The starting design, an 80-residue minibinder, found no convincing place to sit on its target, a DUF4440 domain-containing protein from Archangium gephyra. All structures and binding effects here were computed, not measured, and may be mistaken.

Target sequence: MGELFASGAVAQASSEAPAPDALFKELAALDGSLFDAFNGCELEKFTRHLTEDVEFYHDKGGLLRGRQPVRKQLAGGMCADASTRYRRELVPGSLKVYPLNDYFAAARKGTPHPYLYGAVQTGTQRIYVTQKGQKETPVAVAQFTHVWQYKNGKWLLSRMLSFDHQDVK

Starting binder: DEEEEAEEAFDIIIEIAEEVLEQFERRHDSGDDDDDDELPDLLFEVSYLARQLLKSFDPGSDKAFALRHIILRLFSFFIF

Each trial mutated the best design so far, and its mutations were discarded unless described as kept.

The first trial put arginine in place of Pro40, asparagine in place of Phe44, phenylalanine in place of Ile79 and proline in place of Phe80, none of which had a defined contact. The modeled complex suggested much tighter binding, and all four were kept. In the binder's second helix, Arg40 hydrogen-bonded to the backbone of target Leu63, and Asn44 to target Gln73. At the tail, Phe79 lay against target Met78, Tyr86, Ile127, Val139 and Ala140, and Pro80 against target Phe35, Phe38, Arg88 and Ile127. The tail probably supplied a hydrophobic anchor, though no single mutation could be credited.

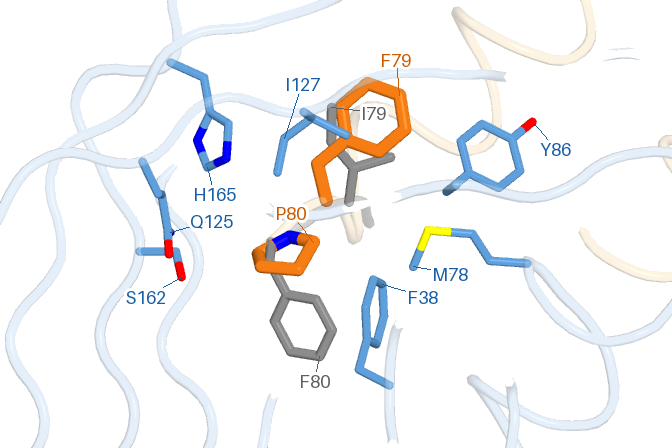
Pro80 and Phe79 near target Phe38, Met78, Tyr86 and Ile127, with old side chains gray, new ones orange and target residues blue. In every panel, a dashed line is a polar contact in that particular model; the text goes by what most predictions agree on, which may be fewer bonds.

The second trial put tyrosine in place of Phe75 and Phe78, proline in place of Ser76 and histidine in place of Phe77. This end of the third helix had touched target His58, Lys60, Gly61, Gln73, Gly77, Met78 and Tyr86. The mutations severely compromised predicted affinity, leaving no reliable pose. Proline lacks a backbone amide hydrogen and may have distorted the helix.

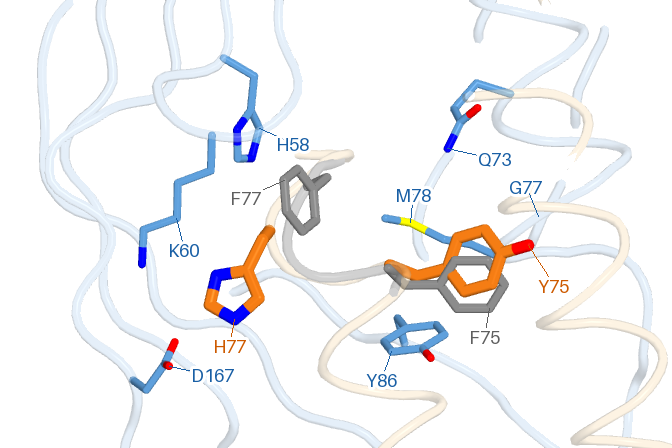
Tyr75 and His77 near target His58, Lys60, Met78 and Tyr86.

Next came lysine in place of Arg40, leucine in place of Asn44, tyrosine in place of Phe77 and phenylalanine in place of Pro80. The old residues had met target Leu63, Gln73, Gly61 and Phe38, respectively. The binder was now predicted to bind far less readily, and had no settled position. Three mutations from the first trial had been replaced at once, plausibly removing several supports together.

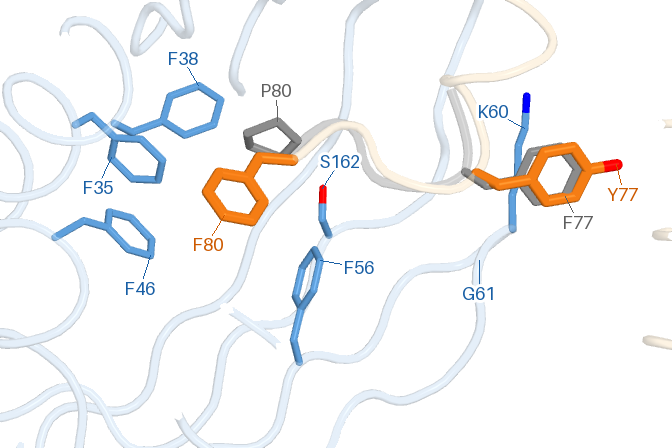
Phe80 and Tyr77 near target Phe35, Phe38, Lys60 and Gly61.

The fourth trial put lysine in place of Arg27, serine in place of Arg68, isoleucine in place of Leu72 and tyrosine in place of Phe77. Arg27 and Phe77 had bonded to the backbone of target Gly61, while Arg68 touched target Gln131 and Leu72 target Val139. Computed affinity moved downward. Ile72 and Tyr77 preserved their contacts, but Lys27 let go and Ser68 traded packing for a hydrogen bond, making those two the likelier causes.

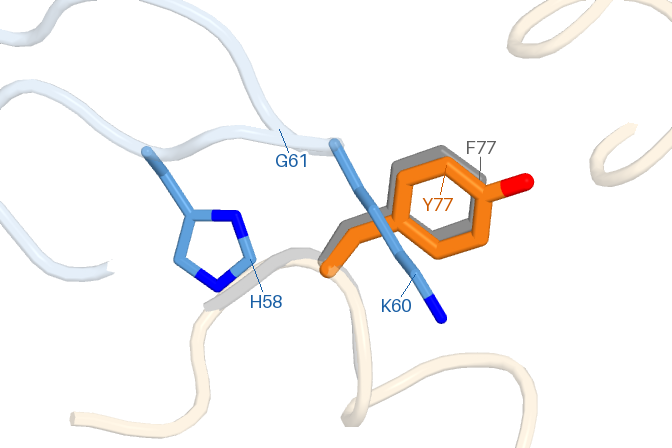
Tyr77 beside target His58, Lys60 and Gly61.

The fifth put isoleucine in place of Arg27, asparagine in place of Leu72, aspartate in place of Phe77 and methionine in place of Phe79. These had touched target Gly61, Val139, Lys60 and the Ile127 patch, respectively. With the mutations installed, the binder was expected to be far inferior, and it no longer docked consistently. Losing two rings and a leucine probably removed too much nonpolar packing.

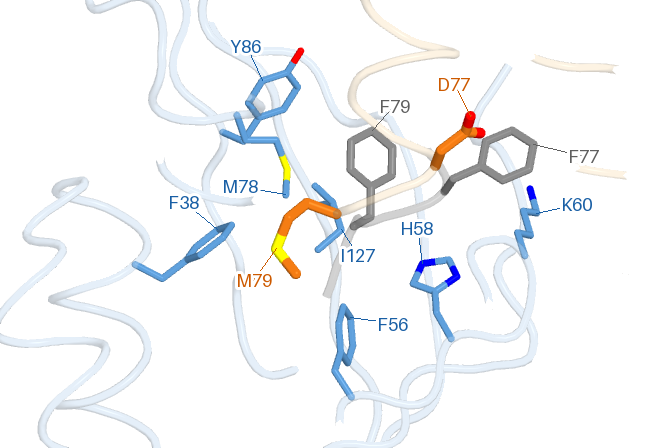
Met79 and Asp77, laid onto the earlier pose, near target His58, Lys60, Met78 and Ile127.

The sixth put methionine in place of Arg27, proline in place of Leu72, tyrosine in place of Phe78 and tryptophan in place of Phe79. Their partners had included target Gly61, Val139, Gln73 and Ile127, in that order. The model suggested much looser binding, with no trustworthy pose. A proline within the third helix was a likely culprit, though it was not tested alone.

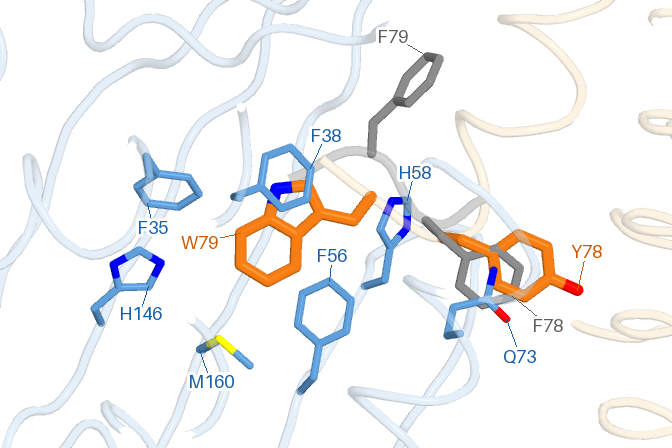
Trp79 and Tyr78 near target Phe38, Phe56, His58 and Gln73.

The seventh trial tested only serine in place of Arg68, which had rested against target Gln131. The mutation compromised predicted affinity. Ser68 hydrogen-bonded to that glutamine, but the bond apparently could not replace a long side chain's packing. This may also explain the fourth trial.

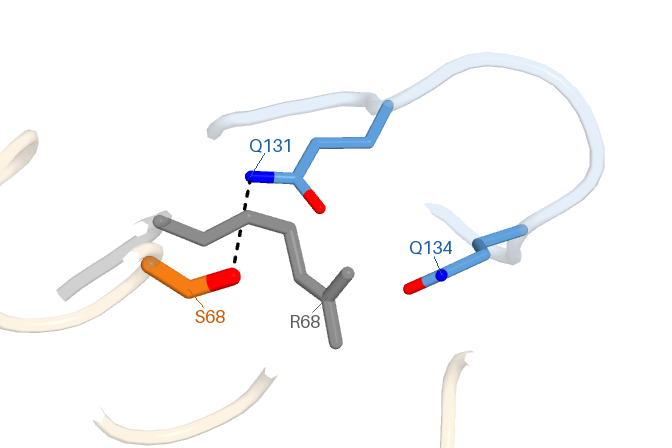
Ser68 near target Gln131 and Gln134.

The eighth put histidine in place of Arg51, leucine in place of Arg68, valine in place of Phe75 and isoleucine in place of Phe78. Arg51 had formed a salt bridge with target Asp81, and the others had touched target Gln131, Tyr86 and Gln73. The binder was predicted to bind less readily. Its pose shifted, Val75 no longer reached target Tyr86, and binder residues 77 and 79 lost their backbone bonds to target His58. New polar contacts with target Asp81 and Tyr86 seemingly did not compensate.

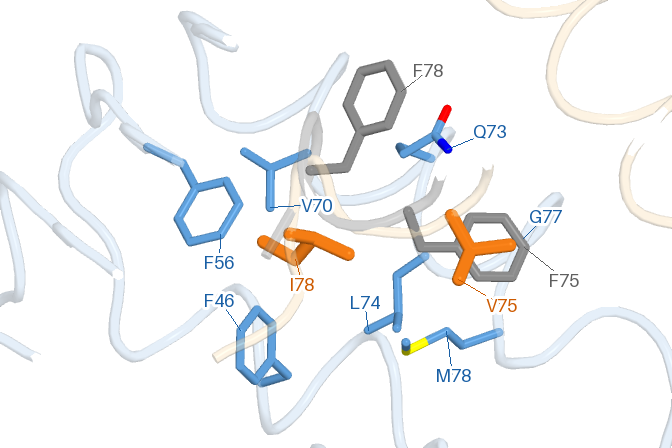
Ile78 and Val75 near target Val70, Gln73, Leu74 and Met78, with the old binder laid onto the new pose.

The ninth put lysine in place of Arg40, alanine in place of Leu72, tyrosine in place of Phe75 and methionine in place of Phe77. These had met target Leu63, Val139, Tyr86 and Gly61, respectively. Computed affinity moved sharply downward, and the pose became uncertain. Lys40 and Tyr75 had each accompanied such a loss before, which raised suspicion without isolating either.

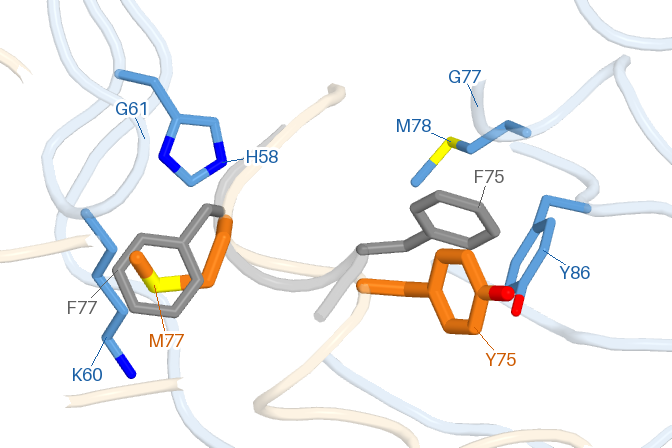
Met77 and Tyr75 near target Lys60, Gly61, Met78 and Tyr86.

The tenth put lysine in place of Arg27, proline in place of Leu72, tyrosine in place of Phe77 and isoleucine in place of Pro80. The old residues had touched target Gly61, Val139, Lys60 and Phe38, in that order. The resulting binder was expected to be far inferior and lacked a dependable pose. Since the fourth trial had stayed docked with Lys27 and Tyr77, Pro72 or Ile80 was more likely responsible.

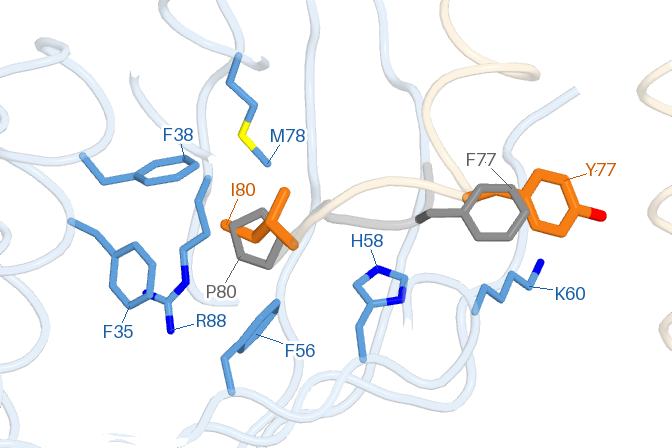
Ile80 and Tyr77 near target Phe35, Phe38, His58 and Lys60.

The eleventh put lysine in place of Arg40 and Arg51, histidine in place of Phe78 and proline in place of Phe79. The arginines had bonded to target Leu63 and Asp81, and the rings had lain against target Gln73 and Ile127. Modeling suggested much looser binding and no clear placement. Proline could offer neither Phe79's ring nor its amide hydrogen, possibly undoing the anchor.

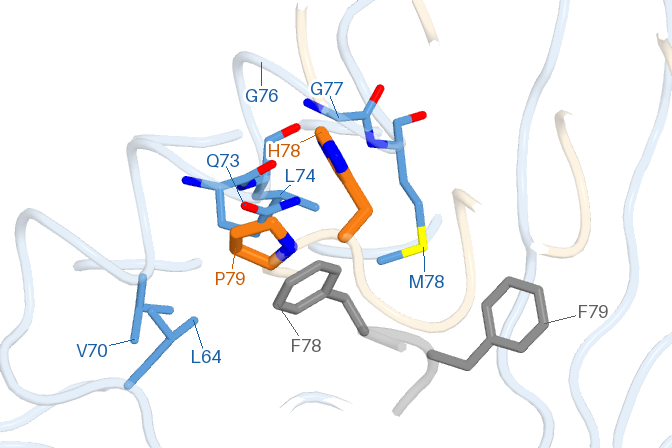
Pro79 and His78, laid onto the earlier pose, near target Leu64, Gln73 and Met78.

The twelfth trial tested only histidine in place of Phe75, which had lain against target Gly77, Met78 and Tyr86. The mutation greatly boosted predicted affinity and was kept. His75 retained all three contacts and added a hydrogen bond to target Tyr86, while Arg68 gained a backbone bond to target Gln131. A compact ring that both packs and bonds seemed to suit this partly polar spot, where tyrosine may have been too long.

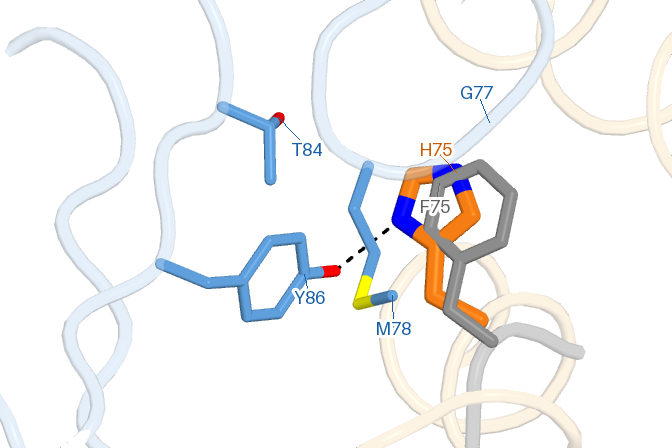
His75 beside target Gly77, Met78, Thr84 and Tyr86.

The thirteenth put glutamine in place of His28, leucine in place of Asn44, isoleucine in place of Phe78 and serine in place of Pro80. His28 had grazed target Lys60, Asn44 and Phe78 had met target Gln73, and Pro80 had nestled by target Phe35 and Phe38. The binder was predicted to bind less readily. Leu44 lost the hydrogen bond, and Ser80 packed only against target Phe38, probably being too small and polar for that pocket.

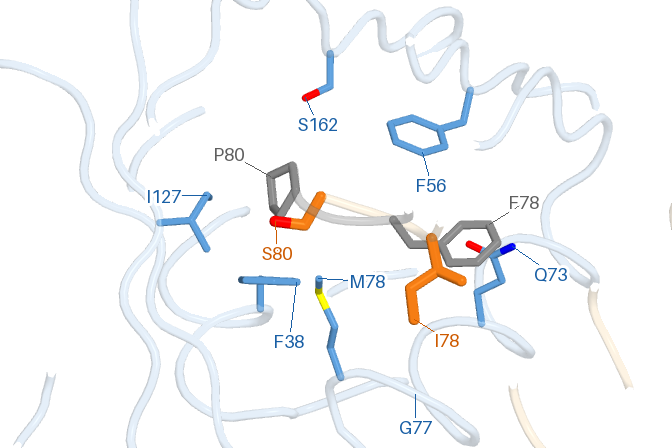
Ser80 and Ile78 near target Phe38, Gln73, Gly77 and Met78.

The fourteenth put arginine in place of His28, glycine in place of Asp29, valine in place of Leu72 and methionine in place of Pro80. The first two had little or no contact, Leu72 touched target Tyr86, Val129 and Gln131, and Pro80 occupied the pocket. Computed affinity hardly moved. Val72 met target Val129 and Val139, and Met80 reached target Phe35, Phe38 and Phe46, apparently preserving enough nonpolar contact.

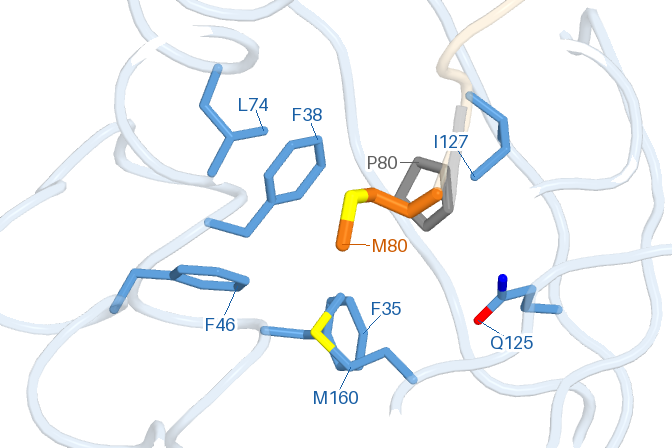
Met80 near target Phe35, Phe38 and Phe46.

The fifteenth put alanine in place of Arg51, lysine in place of Arg68, histidine in place of Leu72 and tryptophan in place of Phe79. Their partners had included target Asp81, Gln131, Val129 and Ile127, respectively. The binder was expected to be roughly equivalent. Trp79 covered the same patch as phenylalanine, and Lys68 still lay along target Gln131. The salt bridge disappeared, perhaps offset by binder Tyr48 and Gln52 engaging target Asp81.

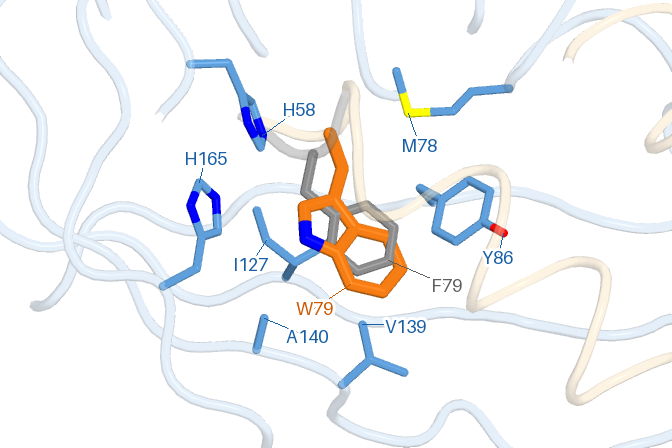
Trp79 near target Met78, Tyr86, Ile127 and Val139.

The sixteenth put asparagine in place of Asp33, glutamate in place of Arg68, and methionine in place of Leu72 and Phe78. Asp33 had brushed target Arg65, and the others had touched target Gln131, Val129 and Gln73. The model suggested essentially unchanged binding. Met72 met target Val139, and Met78 reached target Phe56, Leu64 and Gln73. Glu68 packed against target Gln131 and bonded to target Gln134, implying that reach mattered more there than charge.

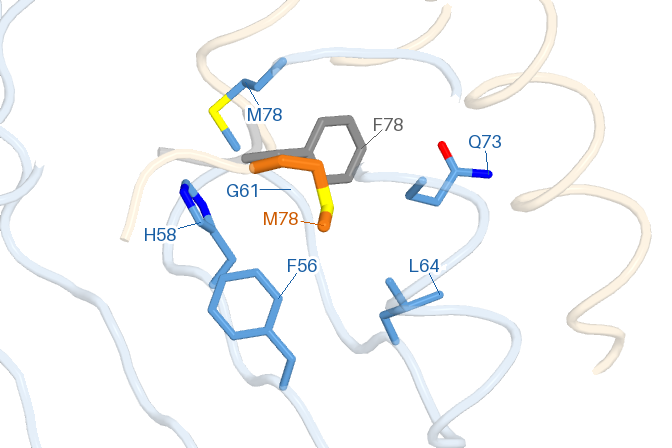
Binder Met78 near target Phe56, Leu64 and Gln73.

The seventeenth put glutamate in place of Asp11 and Asp33, isoleucine in place of Arg51 and tyrosine in place of Phe77. The aspartates had little or no contact, Arg51 paired with target Asp81, and Phe77 met target His58, Lys60 and Gly61. These mutations boosted predicted affinity and were kept. The glutamates made no lasting contact, and Tyr77 matched phenylalanine's. Ile51 rested against target Asp81, which now bonded to binder Gln52 and Lys55. That rearrangement may have helped, but the contacts did not single out a cause.

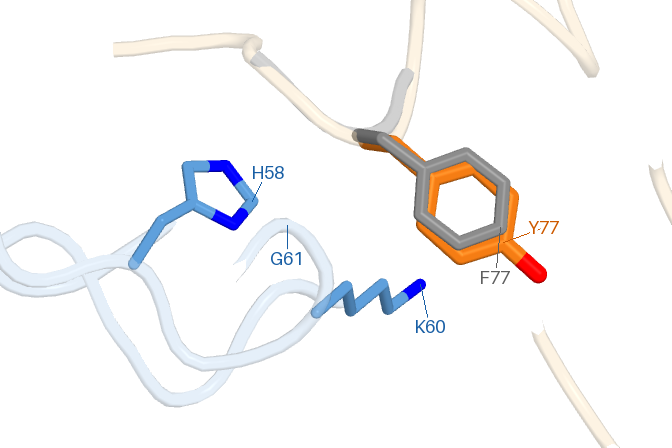
Tyr77 alongside target His58, Lys60 and Gly61.

The eighteenth put valine in place of Ile71 and Pro80, phenylalanine in place of Tyr77 and glutamate in place of Phe78. Ile71 had skimmed target Tyr86, Pro80 had filled the pocket, and the rings had touched target Gly61, His58 and Gln73. The binder was predicted to bind less readily. Glu78 bonded to target Gln73, but Phe77 lost its backbone bond to target His58 and Val80 lost target Met78 and Ile127, suggesting a looser tail.

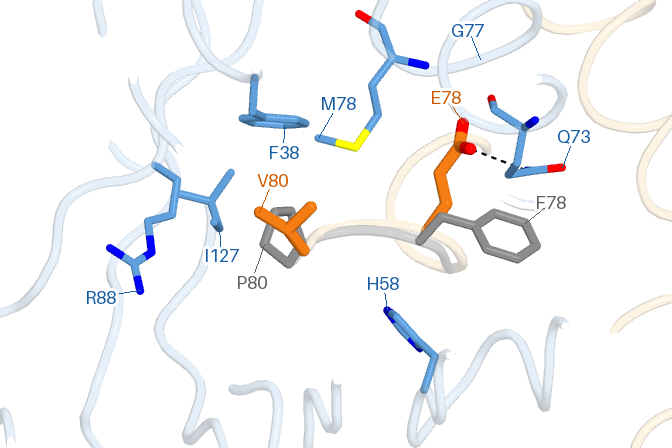
Val80 and Glu78 near target Phe38, Gln73, Met78 and Arg88.

The best design overall came from the seventeenth trial and also carried the first and twelfth trials' mutations. It had a well-defined modeled interface and was predicted to bind far better than the start.

Final binder: DEEEEAEEAFEIIIEIAEEVLEQFERRHDSGDEDDDDELRDLLNEVSYLAIQLLKSFDPGSDKAFALRHIILRLHSYFFP

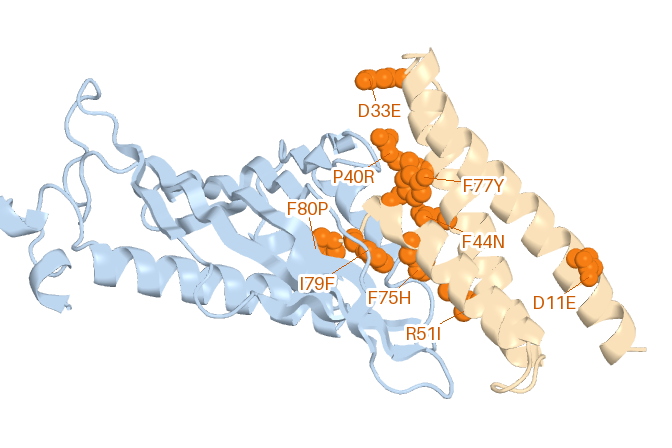
The final complex, with the target pale blue, the binder pale orange and side chains that differ from the start as orange spheres.

The predictions favored a binder whose tail filled the target's hydrophobic pocket while making backbone bonds to target His58, Gly61, Gln125 and His165. That meant phenylalanine or tryptophan at binder position 79, proline or methionine at 80, tyrosine or phenylalanine at 77, and phenylalanine or methionine at 78. The clearest single gain was histidine at 75, facing target Tyr86. Position 68 suited a long polar side chain, and 72 accepted several that could reach target Val129 or Val139. In the second helix, the models favored Arg40 and Asn44 for hydrogen bonding, and Ile51 with Gln52 and Lys55 around target Asp81.

The predictions argued directly against serine at 68. Proline in the third helix or at 79, lysine at 40, leucine at 44, tyrosine at 75 or 78, and serine or valine at 80 also looked best avoided, although each was tested only alongside other mutations.